# Reshaping a minibinder against a GemA/Gp16 family phage protein

The starting design is a helical, 94-residue minibinder set against a GemA/Gp16 family phage protein from *Longimicrobium* sp. Nothing here was measured: structures and binding effects alike are computed.

Target: MPSKRELAKIFAAAREVRLSEEQVRDVAEQVSGQRSISALDPQQTREVIDSLVRLGARGWTNGKKPSGRPRVPGVIKLITPEQRSYIQDLRKKLGEDWLRDEYFHGACGKVIGKPKATTAGDAARVIEMLRARLGYDKRRAGSEPAA

Starting binder: SRLLRLFERPLKRFIAMINGEDDSGPPELVMDVARTAKNILLEYVETDQDIKDIARLLRKYAKSEEDIRIFLGVVGELGGDDIAQIIEQELARQ

Predicted complex (target, then binder):
């Protein structure tokens, strides 16, 4: 049975090599014949960690600097207070379902793959979606019949 | 701040768990504690100062750089990859 540290290391390494939880369970199954990570014995736990390191995760050493793993590319910026405020203003202008968190989070899911914008880039995409919806509503309310 | 008050407890617990100072529950409990911390980050982080404050708490409670790597790695794997990357960028600025 892995320790809490060993279990956490497996999932931290999995992130570095971009494996999903299901793919981590596939690695565990390959090593042990079963998908349960918590059922691994100490040798199997080490083998899973070693497999992730061979796939490109940084090595684990006592107090030593981890082996070189490419850093995450690019700079990612947090959503700004101005973007948060603007999103709320657009939701208020759209009204009705758009003020309901369940509805709004669902719409965000379709645009950015998650229920909330954490980054400035994702917030810009959400703002774009809300502005497009507001423009459609204004066009319907103010448009003349086609000639 | 509310972020720091809420985040500090699951962070301390996570660090204690991975260092053998809290042996409560099955091994999987460590992932639930990390998920709580991740959800607090996603709900309450608002400003660049919040990111700096989170980085300071990580340095305060972690026993080593490996502990920070483990915590942020698990947060990232649990659906907080963007916030984990933002915090990693802040830590690297030092």
């Amino acid at each position: 049975m892995p320790s809490k540290r060993e279990l956490a290391k497996i999932f931290a390494a999995a992130r570095e090599v971009r494996l999903s939880e299901e793919q981590v369970r596939d690695v565990a199954e390959q090593v042990s014949g079963q998908r349960s990570i918590s059922a691994l014995d100490p040798q199997q736990t080490r083998e899973v960690i070693d497999s992730l390191v061979r796939l490109g995760a940084r090595g684990w050493t006592n107090g030593k600097k981890p082996s070189g793993r490419p850093r995450v590319p690019g700079v990612i910026k947090l959503i700004t207070p101005e973007q948060r405020s603007y999103i709320q203003d657009l939701r208020k202008k759209l009204g009705e379902d758009w003020l309901r968190d369940e509805y709004f989070h669902g719409a965000c899911g379709k645009v950015i793959g998650k229920p909330k914008a954490t980054t400035a880039g994702d917030a810009a995409r959400v703002i774009e979606m809300l502005r497009a919806r507001l423009g459609y509503d204004k066009r319907r309310a103010g448009s003349e019949p086609a000639a | 701040s509310r972020l720091l008050r809420l985040f500090e407890r699951p962070l301390k617990r996570f660090i204690a768990m991975i260092n053998g100072e809290d042996d409560s529950g099955p091994p999987e409990l460590v992932m639930d504690v990390a998920r709580t911390a991740k959800n607090i980050l996603l709900e309450y982080v608002e400003t660049d100062q919040d990111i700096k404050d989170i980085a300071r708490l990580l340095r305060k409670y972690a026993k080593s750089e490996e502990d920070i790597r483990i915590f942020l790695g698990v947060v990232g794997e649990l659906g907080g990859d963007d916030i984990a990357q933002i915090i990693e960028q802040e830590l690297a600025r030092q």

Binder helices 1 and 2 gather around the target's Lys4 and Arg5. Helix 4 lays Ile70 and Val74 against target Ala8, while its Glu66 and Asp67 form salt bridges with target Arg5. Helix 5 and the loop around binder Val45 meet a second target patch that includes Ile76 and Leu78.

## 1. Glutamine in place of Gly76

With glutamine in place of Gly76, the binder is predicted to hold the target less firmly. In helix 4, glycine only grazes target Arg15, whereas glutamine rests against it and hydrogen-bonds to target Arg71. However, binder Glu77 and Glu88 lose their hydrogen bond and salt bridge to Arg15, which may outweigh the gain.

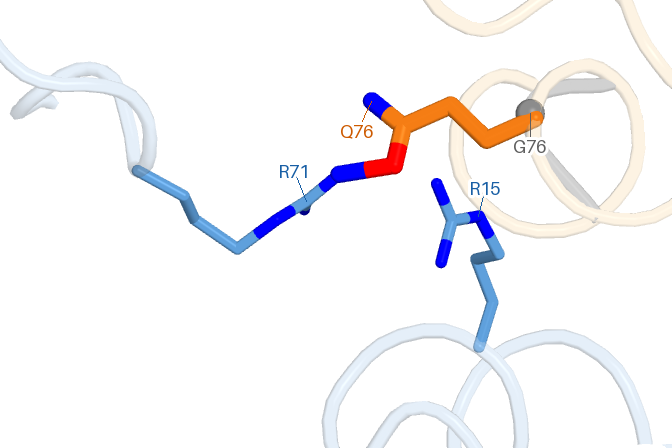
Glutamine (orange) in place of Gly76 (gray), with target Arg15 and Arg71 (blue). In every panel, a dashed line is a polar contact in that particular model; the description keeps to bonds found in a majority of the models.

## 2. Glycine in place of Pro26

Predicted binding with glycine in place of Pro26 holds. Either loop residue merely brushes target Lys4, so proline's rigidity seems unnecessary. Like every tie, this variant is not carried forward.

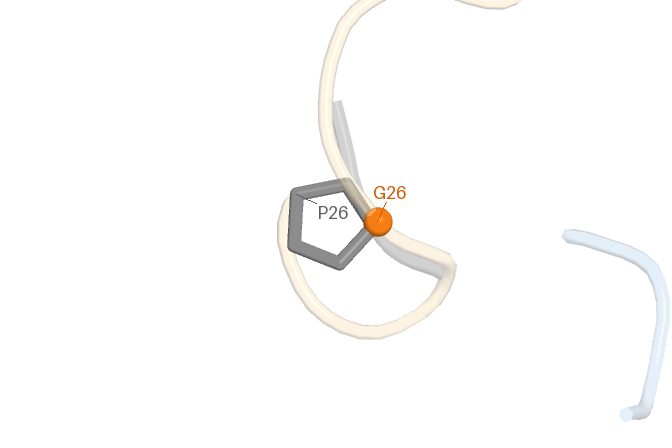
Glycine in place of Pro26.

## 3. Glutamate in place of Met17, aspartate in place of Glu28

This pair, compared with the best design so far, is predicted to preserve affinity. In helix 1, glutamate lies against target Lys4 as methionine does. In helix 2, the shorter aspartate gives up Glu28's hydrogen bond to target Ser38, suggesting that this bond is dispensable.

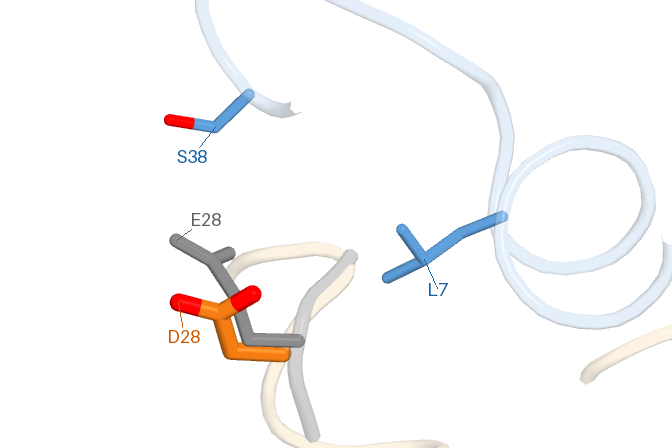
Aspartate in place of Glu28, with target Leu7 and Ser38.

## 4. Serine in place of Pro26

With serine in place of Pro26, the modelled binder holds the target about as firmly. Serine also just skims target Lys4, another sign that this loop side chain contributes little.

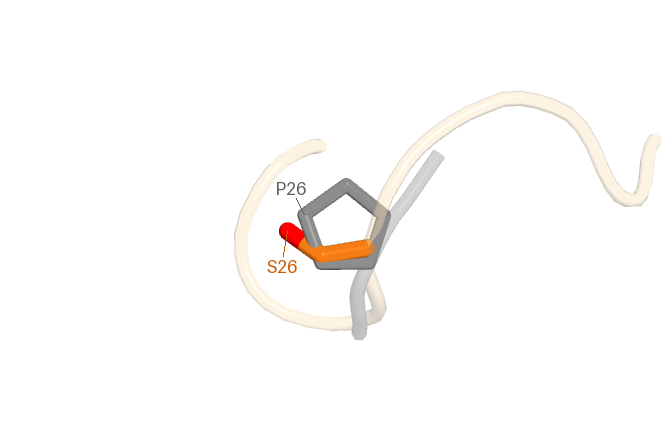
Serine in place of Pro26.

## 5. Leucine in place of Glu28, aspartate in place of Val30

Predicted binding with these helix 2 substitutions worsens. Leucine trades target Ser38 for Met1. Aspartate loses valine's packing against target Lys4, and binder Met17 and Gly25 also lose contacts with that lysine. Loosening around Lys4 is a plausible cause, though neither substitution is tested alone.

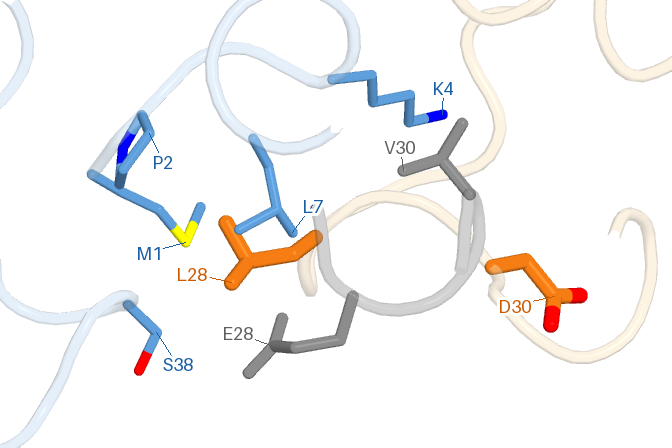
Leucine and aspartate in place of Glu28 and Val30, with target Met1, Lys4 and Ser38.

## 6. Asparagine in place of Thr47, histidine in place of Val74

Together, these substitutions are predicted to reduce affinity sharply. The loop asparagine, like threonine, scarcely meets the target. Histidine keeps valine's contact with target Ala8 and reaches Phe11, but binder Arg69 loses its hydrogen bonds to the backbone of target Arg58 and Gly59. The larger ring may unseat helix 4, although its effect is not isolated.

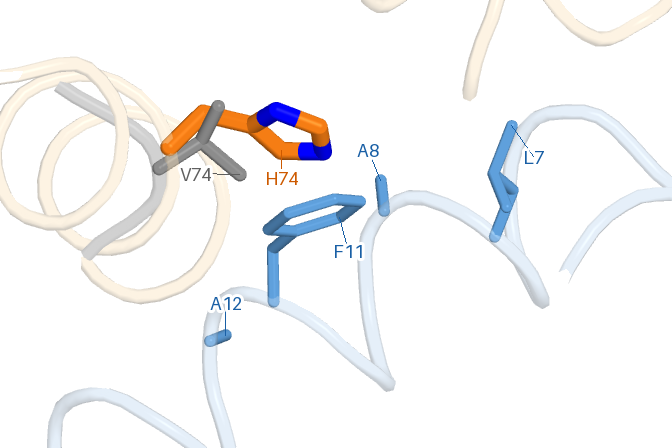
Histidine in place of Val74, with target Ala8 and Phe11.

## 7. Asparagine in place of Asp22, tyrosine in place of Glu28

With both substitutions, the binder is expected to hold the target about as firmly. Loop position 22 loses a faint contact with target Lys4, while binder Asp23 gains a salt bridge to it. Tyrosine leaves target Ser38 to lean on Leu7, so gains may offset losses.

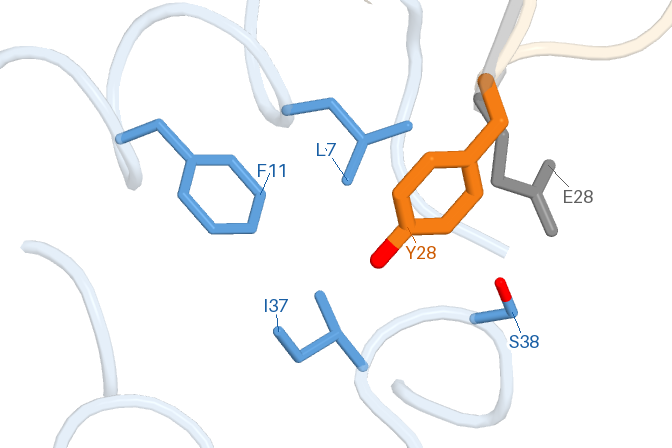
Tyrosine in place of Glu28, with target Leu7 and Ser38.

## 8. Valine in place of Ile70, methionine in place of Gln85

Computed binding with this pair holds. The smaller valine keeps target Ala8 and Trp60 but no longer reaches Arg5 or Lys9. Methionine, like glutamine, sits against target Ile76. The remaining nonpolar contacts apparently suffice.

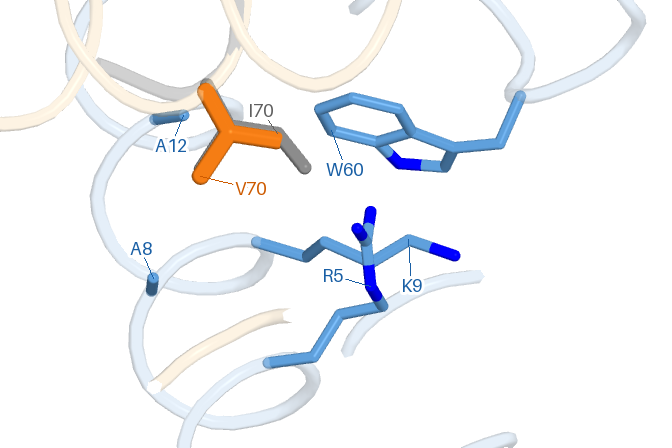
Valine in place of Ile70, with target Arg5, Ala8, Lys9 and Trp60.

## 9. Phenylalanine in place of Ile51

Phenylalanine in place of Ile51 is predicted to preserve affinity. From helix 3, the ring turns a glancing contact with target Leu78 into packing. Other contacts form, but binder Val45 loses target Leu78 and Arg84, suggesting an even exchange.

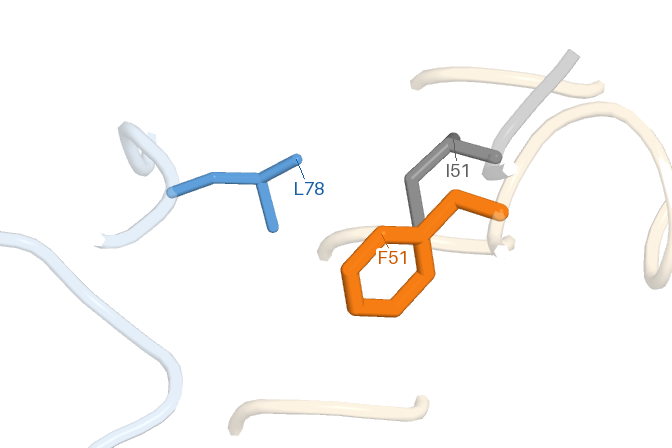
Phenylalanine in place of Ile51, with target Leu78.

## 10. Tyrosine in place of Glu77

With tyrosine in place of Glu77, the binder is predicted to hold the target more firmly. Both helix 4 residues lie against target Phe11, Ala14 and Arg15, but hydrogen bonding moves from the target backbone at Arg15 to Leu19 and Glu21. An aromatic ring probably suits this largely nonpolar surface better than a carboxylate, which is costly to remove from water. This variant becomes the best design so far.

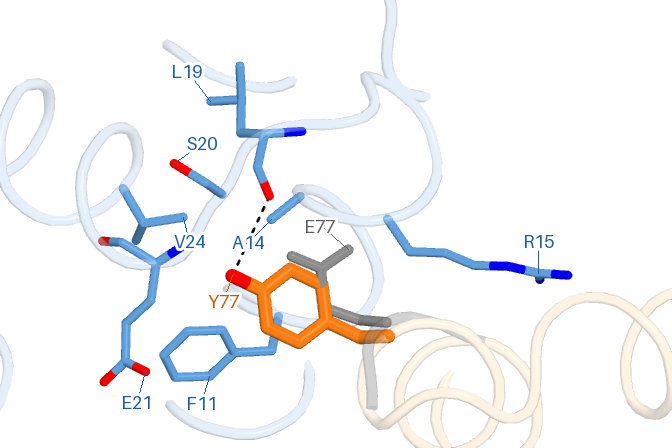
Tyrosine in place of Glu77, with target Phe11, Ala14, Arg15, Leu19 and Glu21.

## 11. Alanine in place of Pro10

Predicted binding with alanine in place of Pro10 holds. Neither helix 1 residue makes lasting contact with the target, and a lost salt bridge between binder Glu43 and target Lys116 has no evident cost.

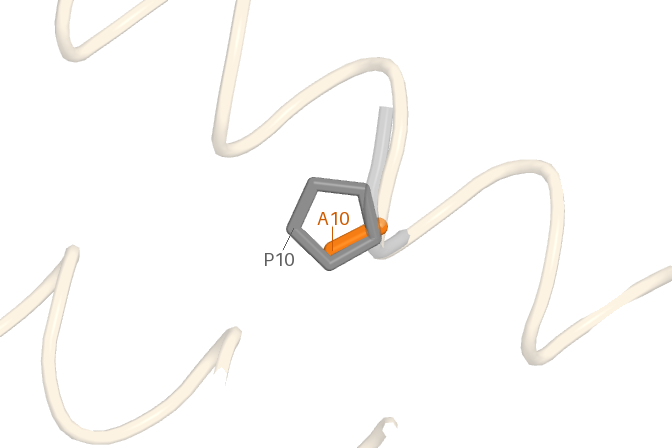
Alanine in place of Pro10.

## 12. Phenylalanine in place of Tyr77

This substitution, compared with the best design so far, is predicted to preserve affinity. Lacking the hydroxyl, phenylalanine forfeits tyrosine's hydrogen bonds but keeps its packing and adds target Ser20, Glu21 and Val24. The ring therefore seems to be what matters. Tyrosine stays.

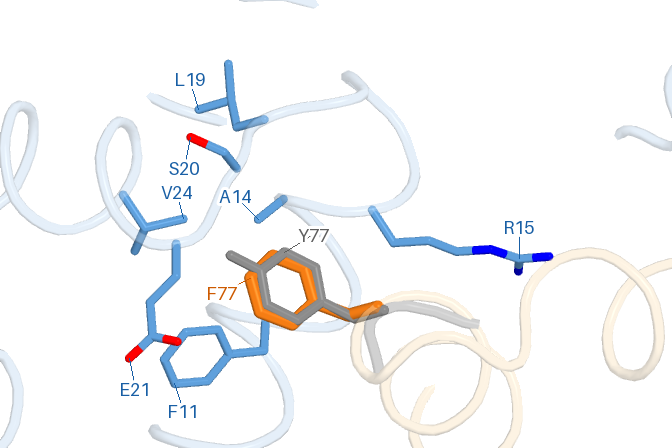
Phenylalanine in place of Tyr77, with target Phe11, Ala14, Arg15, Glu21 and Val24.

## 13. Glutamate in place of Thr36, serine in place of Ile86

With these substitutions, the modelled binder holds the target more firmly. Position 36, in helix 2, has no persistent target contact before or after. In helix 5, serine abandons isoleucine's packing against target Ile76 and Leu78, and binder Val45 also releases that patch. These losses do not explain the gain, and neither substitution can be credited alone. Both are carried forward.

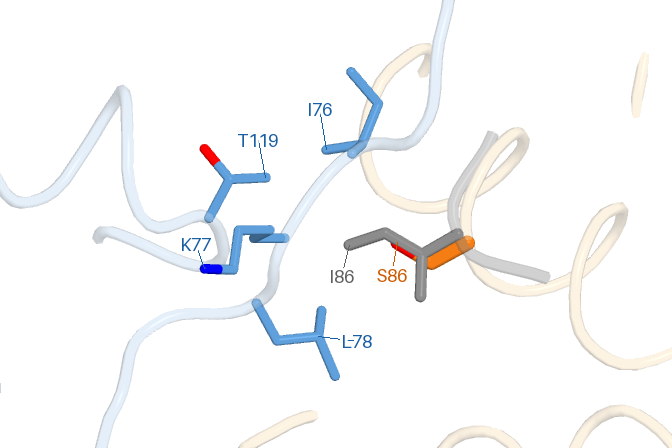
Serine in place of Ile86, with target Ile76 and Leu78.

## 14. Methionine in place of Gln85

Computed binding with methionine in place of Gln85 holds. This helix 5 position now only grazes target Arg15 with either side chain, so extra hydrophobicity probably has little to act on.

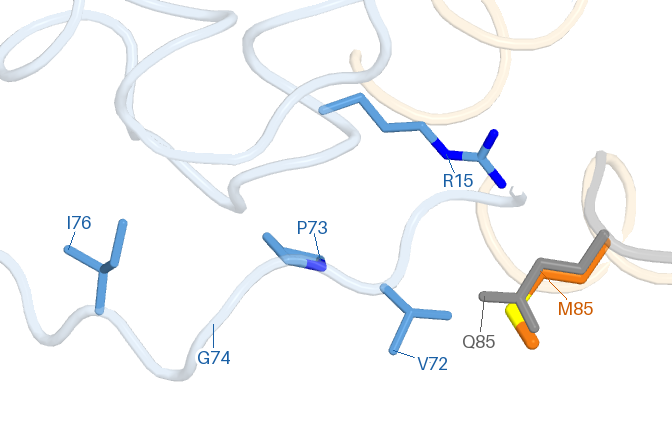
Methionine in place of Gln85, with target Arg15 and Ile76.

## 15. Tryptophan in place of Val74

Tryptophan in place of Val74 is predicted to reduce affinity greatly. Where valine meets only target Ala8, the indole adds Leu7, Phe11 and a hydrogen bond to Ala8's backbone. Yet binder Met31 loses target Phe11, and binder Tyr77 loses target Ala14. As with histidine, bulk here appears to displace other contacts.

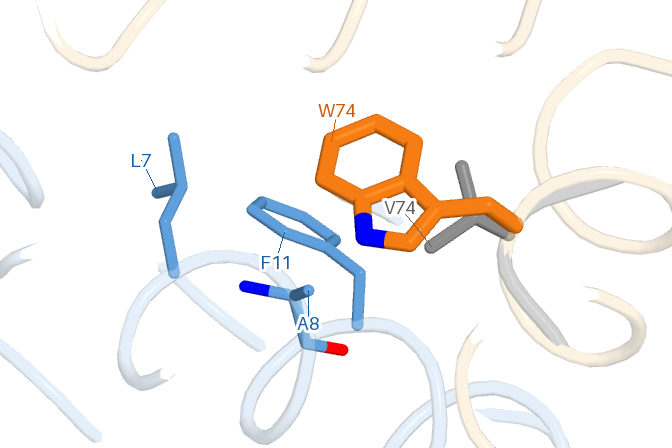
Tryptophan in place of Val74, with the old binder overlaid on the new pose beside target Leu7, Ala8 and Phe11.

## The final design

The overall best carries glutamate in place of Thr36, tyrosine in place of Glu77 and serine in place of Ile86. It is predicted to bind far better than the start, through a confidently modelled interface.

Final binder: SRLLRLFERPLKRFIAMINGEDDSGPPELVMDVAREAKNILLEYVETDQDIKDIARLLRKYAKSEEDIRIFLGVVGYLGGDDIAQSIEQELARQ

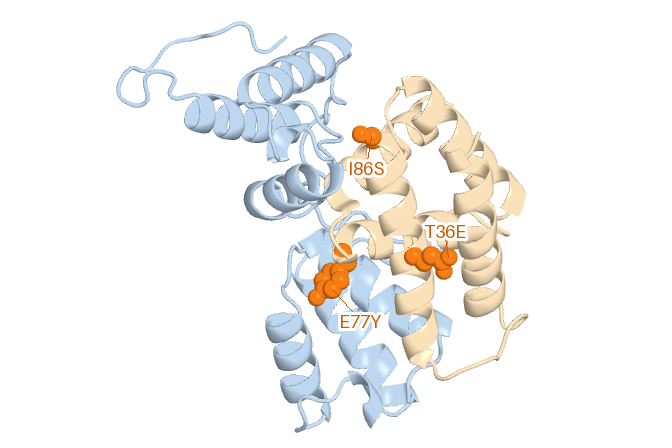
The final complex, with the target pale blue, the binder pale orange and the substituted side chains as orange spheres.

## What this target wants

The predictions favor a binder centered on the target's N-terminal helix. They prefer an aromatic ring at binder position 77, against target Phe11, Ala14 and Arg15. Over target Ala8, they favor compact valine at 74 and an aliphatic residue at 70, while nonpolar binder Val30 rests against target Lys4.

Salt bridges flank this core, joining binder Glu66 and Asp67 to target Arg5, binder Arg69 to target Glu16, and binder Asp81 and Glu88 to target Arg15. These appear in both the starting and final models, though no variant replaces them.

Binder positions 26 and 28 appear tolerant, and contact with target Ile76 and Leu78 seems optional. The predictions argue against large rings at 74, glutamine at 76 and, less certainly, aspartate at 30. A side chain that gains contacts of its own can still cost its neighbors theirs.